Shaping a minibinder for an AraC/XylS-type helix-turn-helix protein

The target, an HTH araC/xylS-type domain-containing protein from Mycobacteriales, possibly shown as a single domain: MRVVLDAASAPSGLRKAVAFIEAEAARPIRLADIVAASGVGARALQYDFVRHLHTTPTRYLRSVRFERAHRELQAADPQRETVASIAARWGFSSPGRFATQYRSIYGRSPRVTRSGRLWSDRTTAVSAENE

The starting binder, three helices in 70 residues: QEEREIMLMLLSMSESGFQELMELLRELIEEAAEEAEDGDEEAAEEARELRELYEQFESYYQYKQENYAQ

The predicted pose of the binder on its target:
Amino acid sequence: MRVVLDAASAPSGLRKAVAFIEAEAARPIRLADIVAASGVGARALQYDFVRHLHTTPTRYLRSVRFERAHRELQAADPQRETVASIAARWGFSSPGRFATQYRSIYGRSPRVTRSGRLWSDRTTAVSAENE
Amino acid sequence: QEEREIMLMLLSMSESGFQELMELLRELIEEAAEEAEDGDEEAAEEARELRELYEQFESYYQYKQENYAQ
Repeated sequence: MRVVLDAASAPSGLRKAVAFIEAEAARPIRLADIVAASGVGARALQYDFVRHLHTTPTRYLRSVRFERAHRELQAADPQRETVASIAARWGFSSPGRFATQYRSIYGRSPRVTRSGRLWSDRTTAVSAENE
Repeated sequence: QEEREIMLMLLSMSESGFQELMELLRELIEEAAEEAEDGDEEAAEEARELRELYEQFESYYQYKQENYAQ
């Protein structure tokens, strides 16, 4: 879960970096782009992210991407959208790695989220053992 | 330049604030290292970068204590 930034107490560079990440998460942005948008140096930005958000700029970007992908998986028409296409939209180049990391965060595979199925029930887990 | 900016930020920081910051960094390093054990090469690189940052903050804080304490 992302920490909500208190604009009144947050450094200006941090606010700019967060806004840039939120606006550009679907694009192939890198750390250097985030640093440039912040207007401060890379070390100062890393310090601010750790101190105020308990994360790094790149981990923050990844978390935004997972949240956006998660919302799209929940809303997806399974006949129109694949897990791979949604992952690619949010900058994840490896569908397999996306699925592994997604399951670590949300407790179920992205395929299950797209279909609305739950894998936490022990009885249903047996039927899915070979997926 | 950048070192001076970090030093200035640390000058306003209490000992307990610094220890909290370093604990947060340790947690981030541990998370990245666990992901790296699962084969995530980006996480392995991140763990190395975070360890470097950790060492730099320790070095800056020690310098602060030696030159601005008392």

The starting binder covers a mostly helical surface, with nonpolar side chains against the target's A44, Y47, V50 and H54 and polar ones reaching its R43, T56, R59 and R62. All structures here are computed, and their implications for binding are estimates that no experiment has checked. Below, replaced positions belong to the binder, and the residues they touch belong to the target.

1. What follows from L to M at position 21, D to Q at 40 and F to Y at 57? L21 rests on Y47, V50 and R51, loop residue D40 grazes R62, R97 and Q101, and F57 lies against Y47. The variant is predicted to bind worse than the start. It has no reliable placement, so contacts cannot explain why.

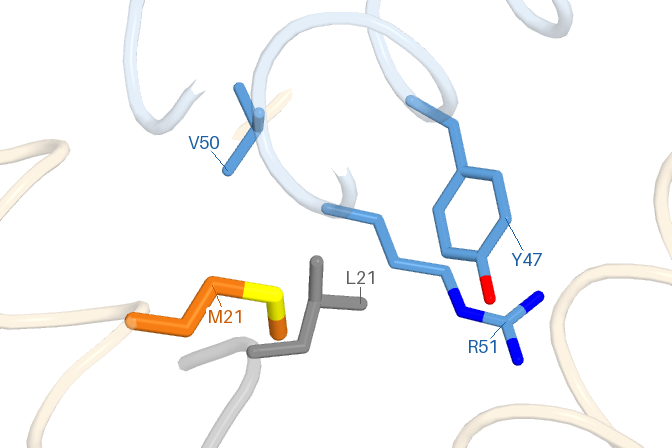
L to M at binder position 21 near target Y47, V50 and R51, with the old side chain gray, the new orange and target residues blue. These views use one predicted model apiece and draw its polar contacts as dashes; the text goes by what most predictions agree on, which may be fewer bonds.

2. How does the binder fare with I to M at position 6, M to L at 9 and E to A at 35? I6 touches R43 and A44, M9 touches A44 and Y47, and E35 forms salt bridges with R59 and R62. These replacements are predicted to be harmful. M6 and L9 both lose A44, and alanine cannot pair with arginine. Those losses probably outweigh a new contact from binder L28 to R59.

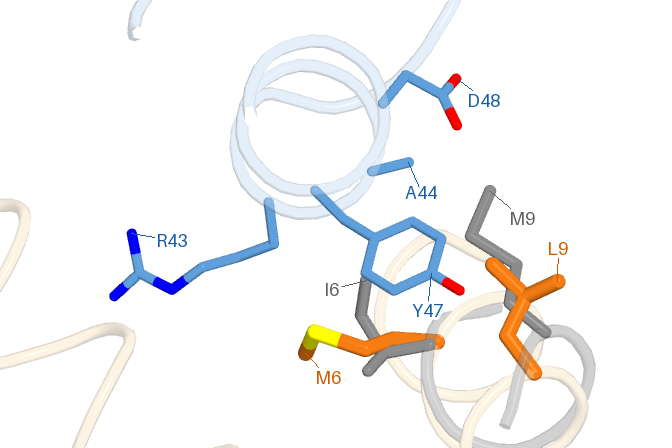
I to M at position 6 and M to L at 9, near target R43, A44 and Y47.

3. What about E to F at position 5, L to Q at 21, L to G at 28 and E to L at 35? E5 brushes A44, L21 and L28 flank V50, and E35 pairs with R59 and R62. Binding is predicted to be worse, and the model finds no dependable arrangement. Removing two leucines and an acid may cost both packing and charge pairing.

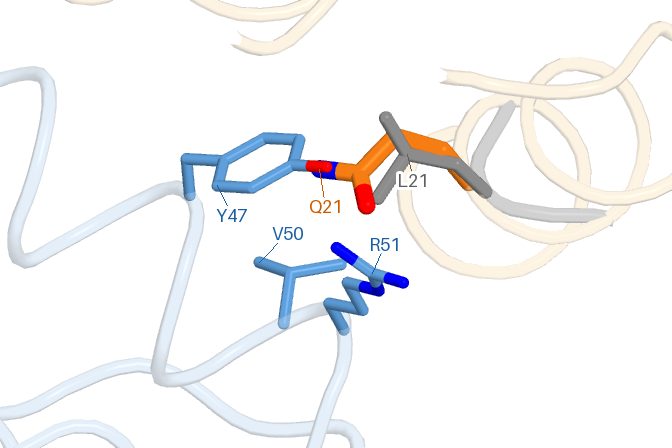
L to Q at position 21, overlaid on the earlier pose near target Y47, V50 and R51.

4. What happens with E to K at position 2, E to I at 5 and L to A at 28? E2 hydrogen-bonds to the backbone of A42 and R43, E5 skims A44, and L28 covers V50, H54 and T55. This variant is predicted to bind far worse, with its position unresolved. Lysine cannot accept those hydrogen bonds, and alanine may leave a gap.

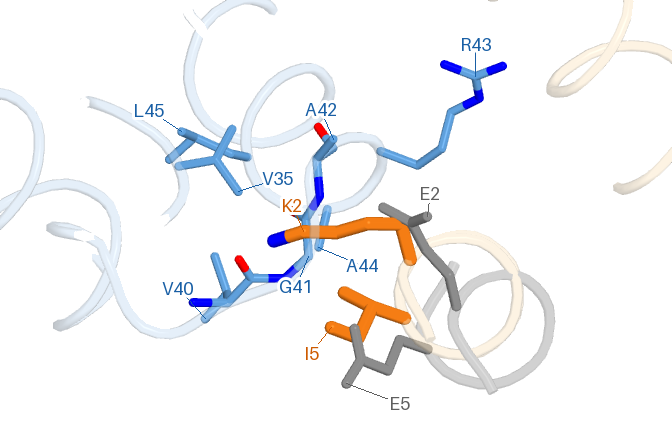
E to K at position 2 and E to I at 5, overlaid on the earlier pose near target G41, A42, R43 and A44.

5. What comes of E to I at position 2, E to K at 5, L to M at 24 and Q to D at 56? E2 holds the backbone of A42 and R43, E5 grazes A44, L24 touches H54, and Q56 hydrogen-bonds to R43. The set is predicted to be harmful. K5 settles against A44, M24 adds V50 and D56 forms a salt bridge with R43, but I2 makes no lasting contact. The lost backbone bonds may outweigh the gains.

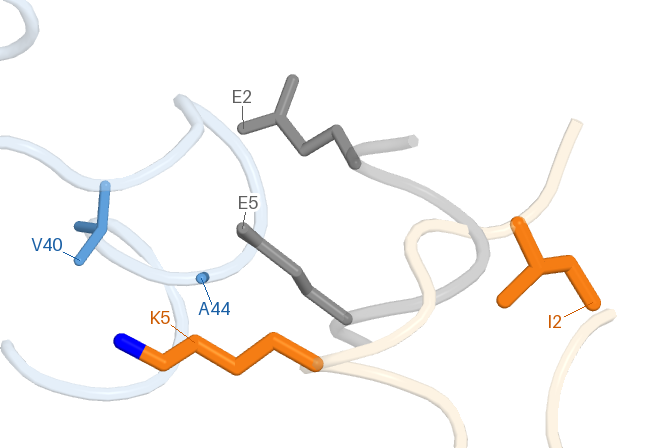
E to I at position 2 and E to K at 5 near target V40 and A44, with the old binder overlaid on the new pose.

6. What is the effect of L to F at position 28, E to Y at 35, D to E at 38 and E to D at 42? L28 covers V50, H54 and T55, E35 pairs with R59 and R62, and D38 and E42 have no lasting contacts. The variant is predicted to bind far better and becomes the best design so far, with all four replacements carried forward. The binder shifts, giving up its E2 backbone bonds. F28 extends its coverage to T56 and R59, while Y35 lies against R62 and R97 and hydrogen-bonds to R62 and Q101. E38 pairs with R97. D42 pairs with R30, as does binder E41, and hydrogen-bonds to the L31 backbone. The broader footprint probably explains the gain, though no replacement can be credited alone.

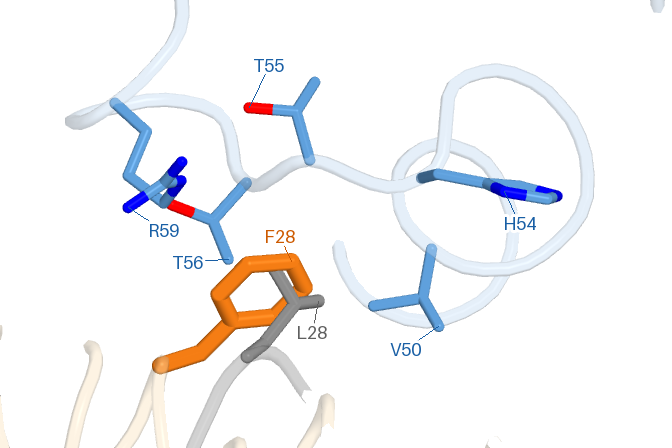
L to F at position 28, near target V50, H54, T55, T56 and R59.

7. How does this design respond to E to D at position 2, L to V at 21, E to W at 38 and L to V at 50? E2 now touches A44, L21 grazes V50, E38 pairs with R97, and L50 rests on Q46 and T56. Predicted binding is far worse, without a trustworthy pose. Tryptophan cannot keep the salt bridge, and the shorter side chains may loosen the fit.

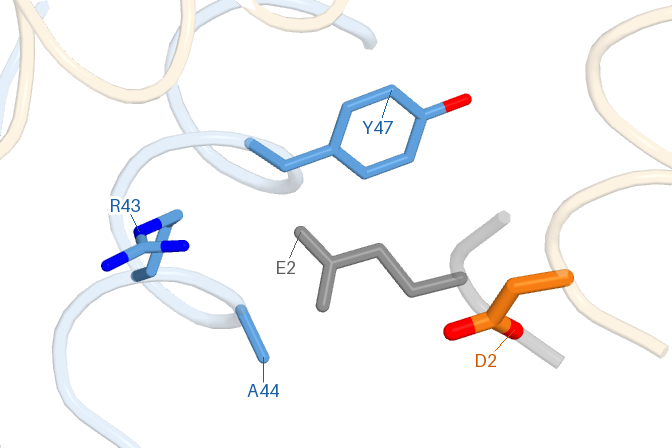
E to D at position 2, overlaid on the earlier pose near target R43, A44 and Y47.

8. What results from F to T at position 28, E to Y at 46 and Q to M at 56? F28 spans the patch from V50 to R59, E46 hydrogen-bonds to Q46, T56 and T58, and Q56 brushes R43. Together they are predicted to be very harmful, and the binder's placement becomes uncertain. Threonine is probably too small to stand in for the ring, and tyrosine may crowd its polar neighbors.

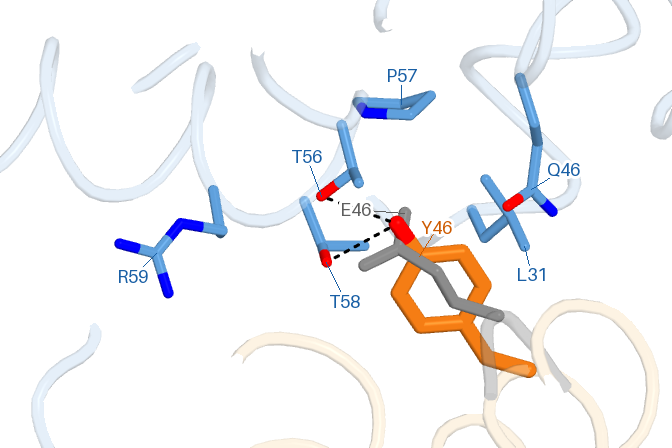
E to Y at position 46, near target Q46, T56 and T58.

9. What about L to K at position 24, D to W at 42 and Q to H at 56? L24 touches H54, D42 engages R30 and the L31 backbone, and Q56 skims R43. The design is predicted to bind far worse, with no clear docking arrangement. Tryptophan lacks the carboxylate that suits both R30 and a backbone NH, which may be part of the cause.

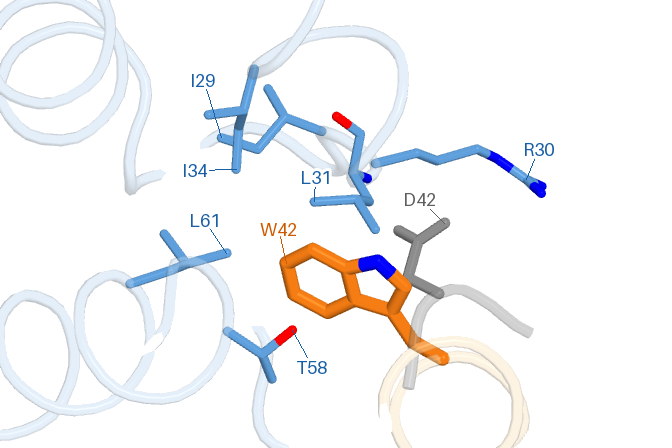
D to W at position 42, near target R30, L31 and T58.

10. How do E to F at position 38, D to N at 42 and E to R at 46 play out? E38 pairs with R97, D42 pairs with R30, and E46 hydrogen-bonds to Q46, T56 and T58. The prediction is much worse binding, and the pose is unresolved. Removing three acids and adding an arginine likely suits this positively charged surface poorly.

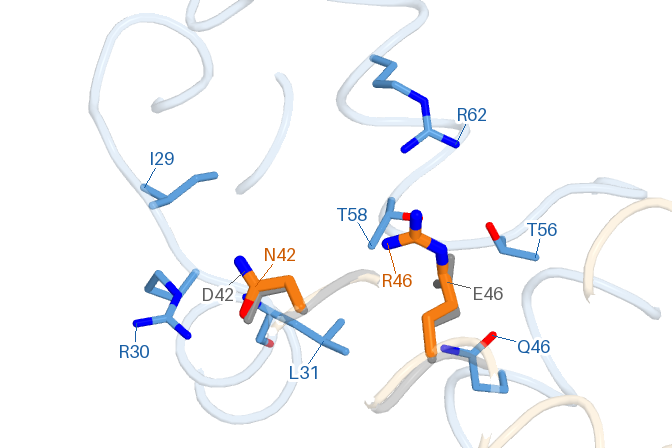
D to N at position 42 and E to R at 46, overlaid on the earlier pose near target R30, L31, Q46 and T58.

11. What follows from M to D at position 9, E to T at 46 and E to I at 49? M9 rests on Y47 and R51, E46 hydrogen-bonds to Q46, T56 and T58, and E49 touches A42 and pairs with R43. The combination is predicted to be helpful and is carried forward as the best design so far. D9 hydrogen-bonds to Y47 and pairs with R51. T46 keeps the bond to Q46 but loses T58, and I49 fits against A42, R43 and Q46. Binder E3 picks up a salt bridge with R43. The new pairing and nonpolar contact plausibly outweigh the lost hydrogen bonds.

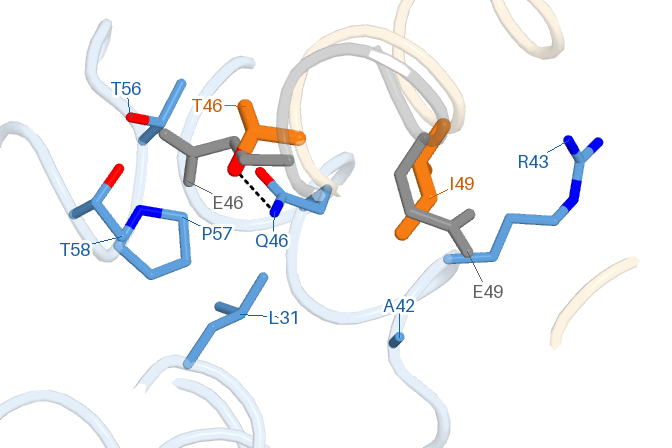
E to T at position 46 and E to I at 49, near target A42, R43, Q46 and T56.

12. What happens with E to L at position 20, T to D at 46 and E to N at 52? E20 grazes H54, T46 meets Q46 and T56, and E52 pairs with R43. This variant is predicted to bind far worse, and the model cannot place it reliably. Asparagine forfeits a salt bridge, and aspartate may fit less well than threonine.

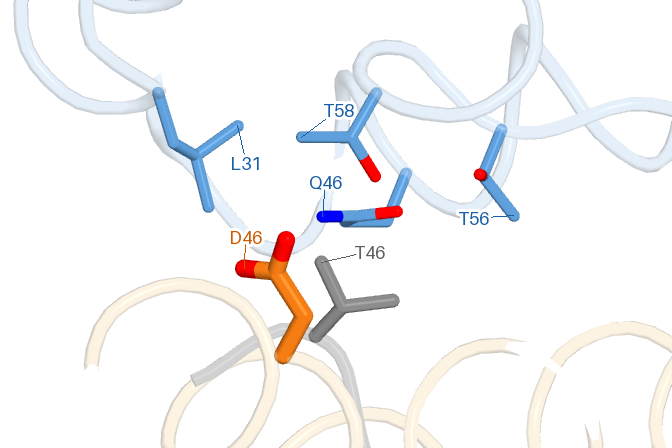
T to D at position 46, overlaid on the earlier pose near target Q46, T56 and T58.

13. What comes of L to K at position 25, E to K at 27 and E to R at 52? L25 sits against V50, E27 brushes R59, and E52 pairs with R43. The replacements are predicted to be very harmful. The binder shifts, none of the new side chains holds a contact, and binder E41 loses R30. Repulsion from the target's arginines is a likely contributor.

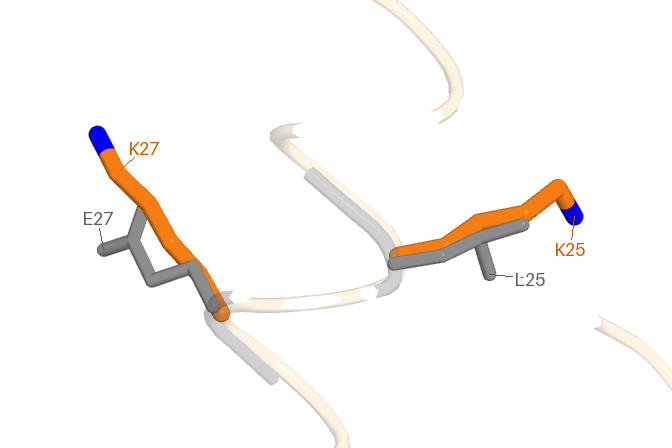
L to K at position 25 and E to K at 27, with the old binder overlaid on the new pose and no target residue near enough to draw.

14. How does the binder fare with D to S at position 9, L to Q at 25, F to L at 28 and I to L at 49? D9 engages Y47 and R51, L25 touches V50, F28 spans V50 to R59, and I49 meets A42, R43 and Q46. Binding is predicted to be worse. L49 keeps the same partners, but S9 only hydrogen-bonds to R51, Q25 hardly reaches V50, and L28 retains just T55 and T56. Thinner coverage of V50 and Y47 may be responsible.

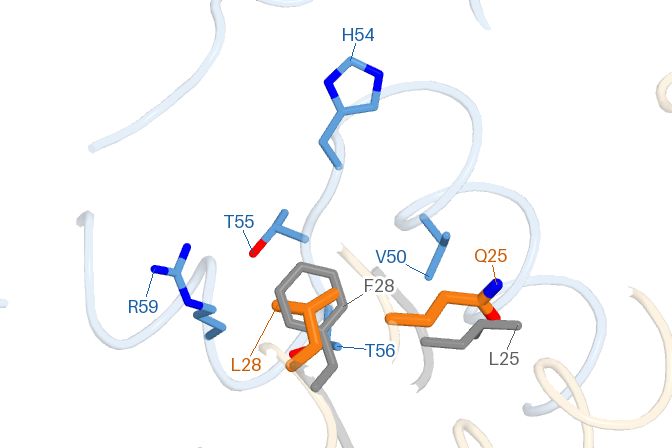
L to Q at position 25 and F to L at 28, near target V50, H54, T55 and T56.

15. What is the effect of L to G at position 21, E to L at 45, T to E at 46 and L to F at 50? L21 skims Y47 and V50, E45 touches L31, T46 meets Q46 and T56, and L50 grazes Q46, V50 and T56. The variant is predicted to bind far worse. L45 keeps L31, E46 regains bonds to T56 and T58, and F50 presses closer, while G21 touches nothing steadily and binder L25 and L53 lose V50 and Y47. These mixed changes hardly explain so large a drop, though glycine may destabilize the helix.

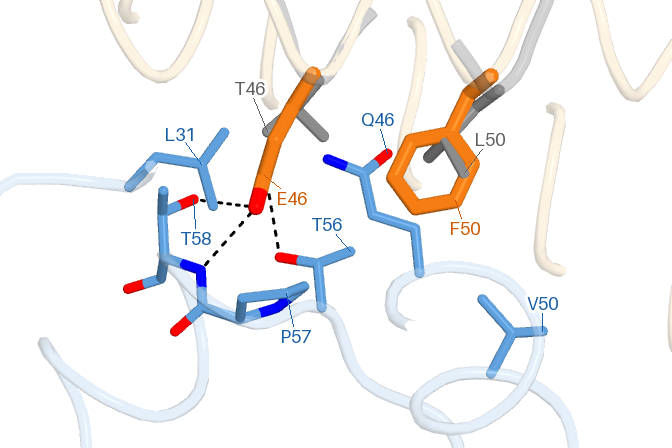
T to E at position 46 and L to F at 50, near target Q46, V50, T56 and T58.

16. What results from E to R at position 2, I to T at 6, E to R at 41 and D to Y at 42? E2 hydrogen-bonds to the G41 backbone, I6 rests on Y47, and E41 and D42 both pair with R30. Much worse binding is predicted, with no settled pose. R30 loses both acidic partners and may be repelled by the incoming arginine.

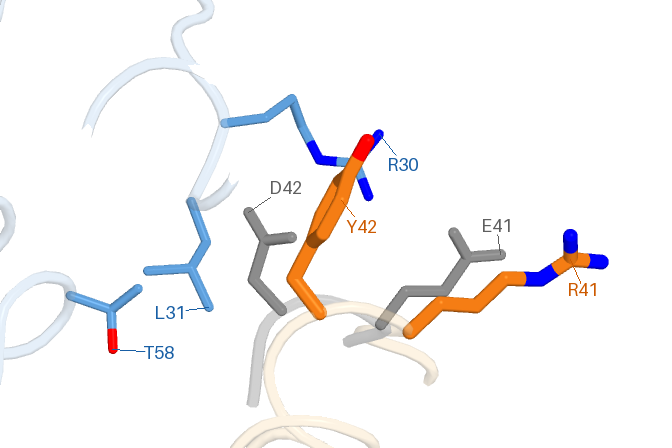
E to R at position 41 and D to Y at 42, overlaid on the earlier pose near target R30, L31 and T58.

17. What about L to Q at position 10, L to G at 24, E to D at 38 and E to D at 52? L10 brushes Y47, L24 covers V50 and H54, and E38 and E52 pair with R97 and R43. The set is predicted to be harmful. Both aspartates keep their salt bridges and Q10 grazes R51, but G24 loses its contacts and binder E2 lets go of G41. The missing leucine at 24 is a plausible cause.

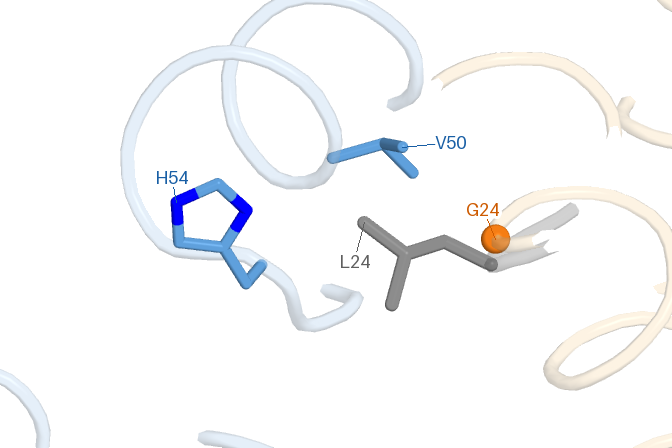
L to G at position 24, near target V50 and H54.

The best design overall comes from trial 11 and also carries the replacements of trial 6. It has a confidently modeled interface and is predicted to bind far better than the start.

Its sequence: QEEREIMLDLLSMSESGFQELMELLREFIEEAAEYAEEGDEDAAETARILRELYEQFESYYQYKQENYAQ

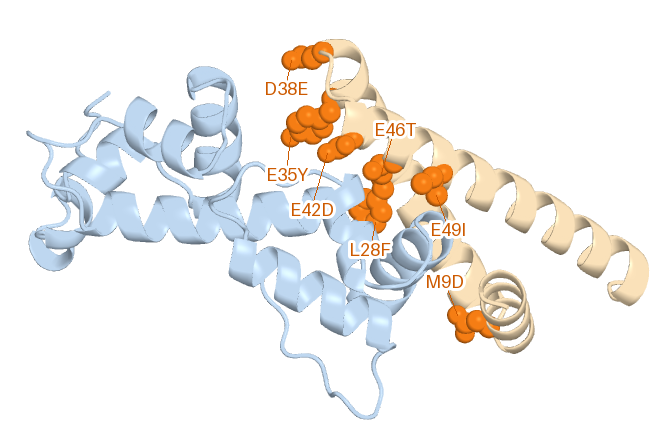
The final complex, with the target pale blue, the binder pale orange and side chains that differ from the start as orange spheres.

The predictions favor a nonpolar center ringed by acids, although replacements always came in groups, so individual preferences are inferred. In the center, they favor binder F28 across the target's V50, H54, T55, T56 and R59, supported by binder L24 and L25. Binder I6, L53 and F57 cover the target's Y47, and binder I49 meets its A42, R43 and Q46.

Around the edge, the favored design places acids at binder positions 3 and 52 for the target's R43, at 9 for R51, at 31 for R59 and R62, at 38 for R97, and at 41 and 42 for R30. Binder E2 and D42 also hydrogen-bond to the target's backbone. A tyrosine at binder position 35 reaches the target's R62, R97 and Q101, and a small polar threonine at 46 meets its Q46 and T56.

The predictions argue against adding positive charge near the target's arginines, exchanging the acids at binder positions 38 and 42 for aromatic rings, and putting small or polar residues at 21, 24, 25 or 28.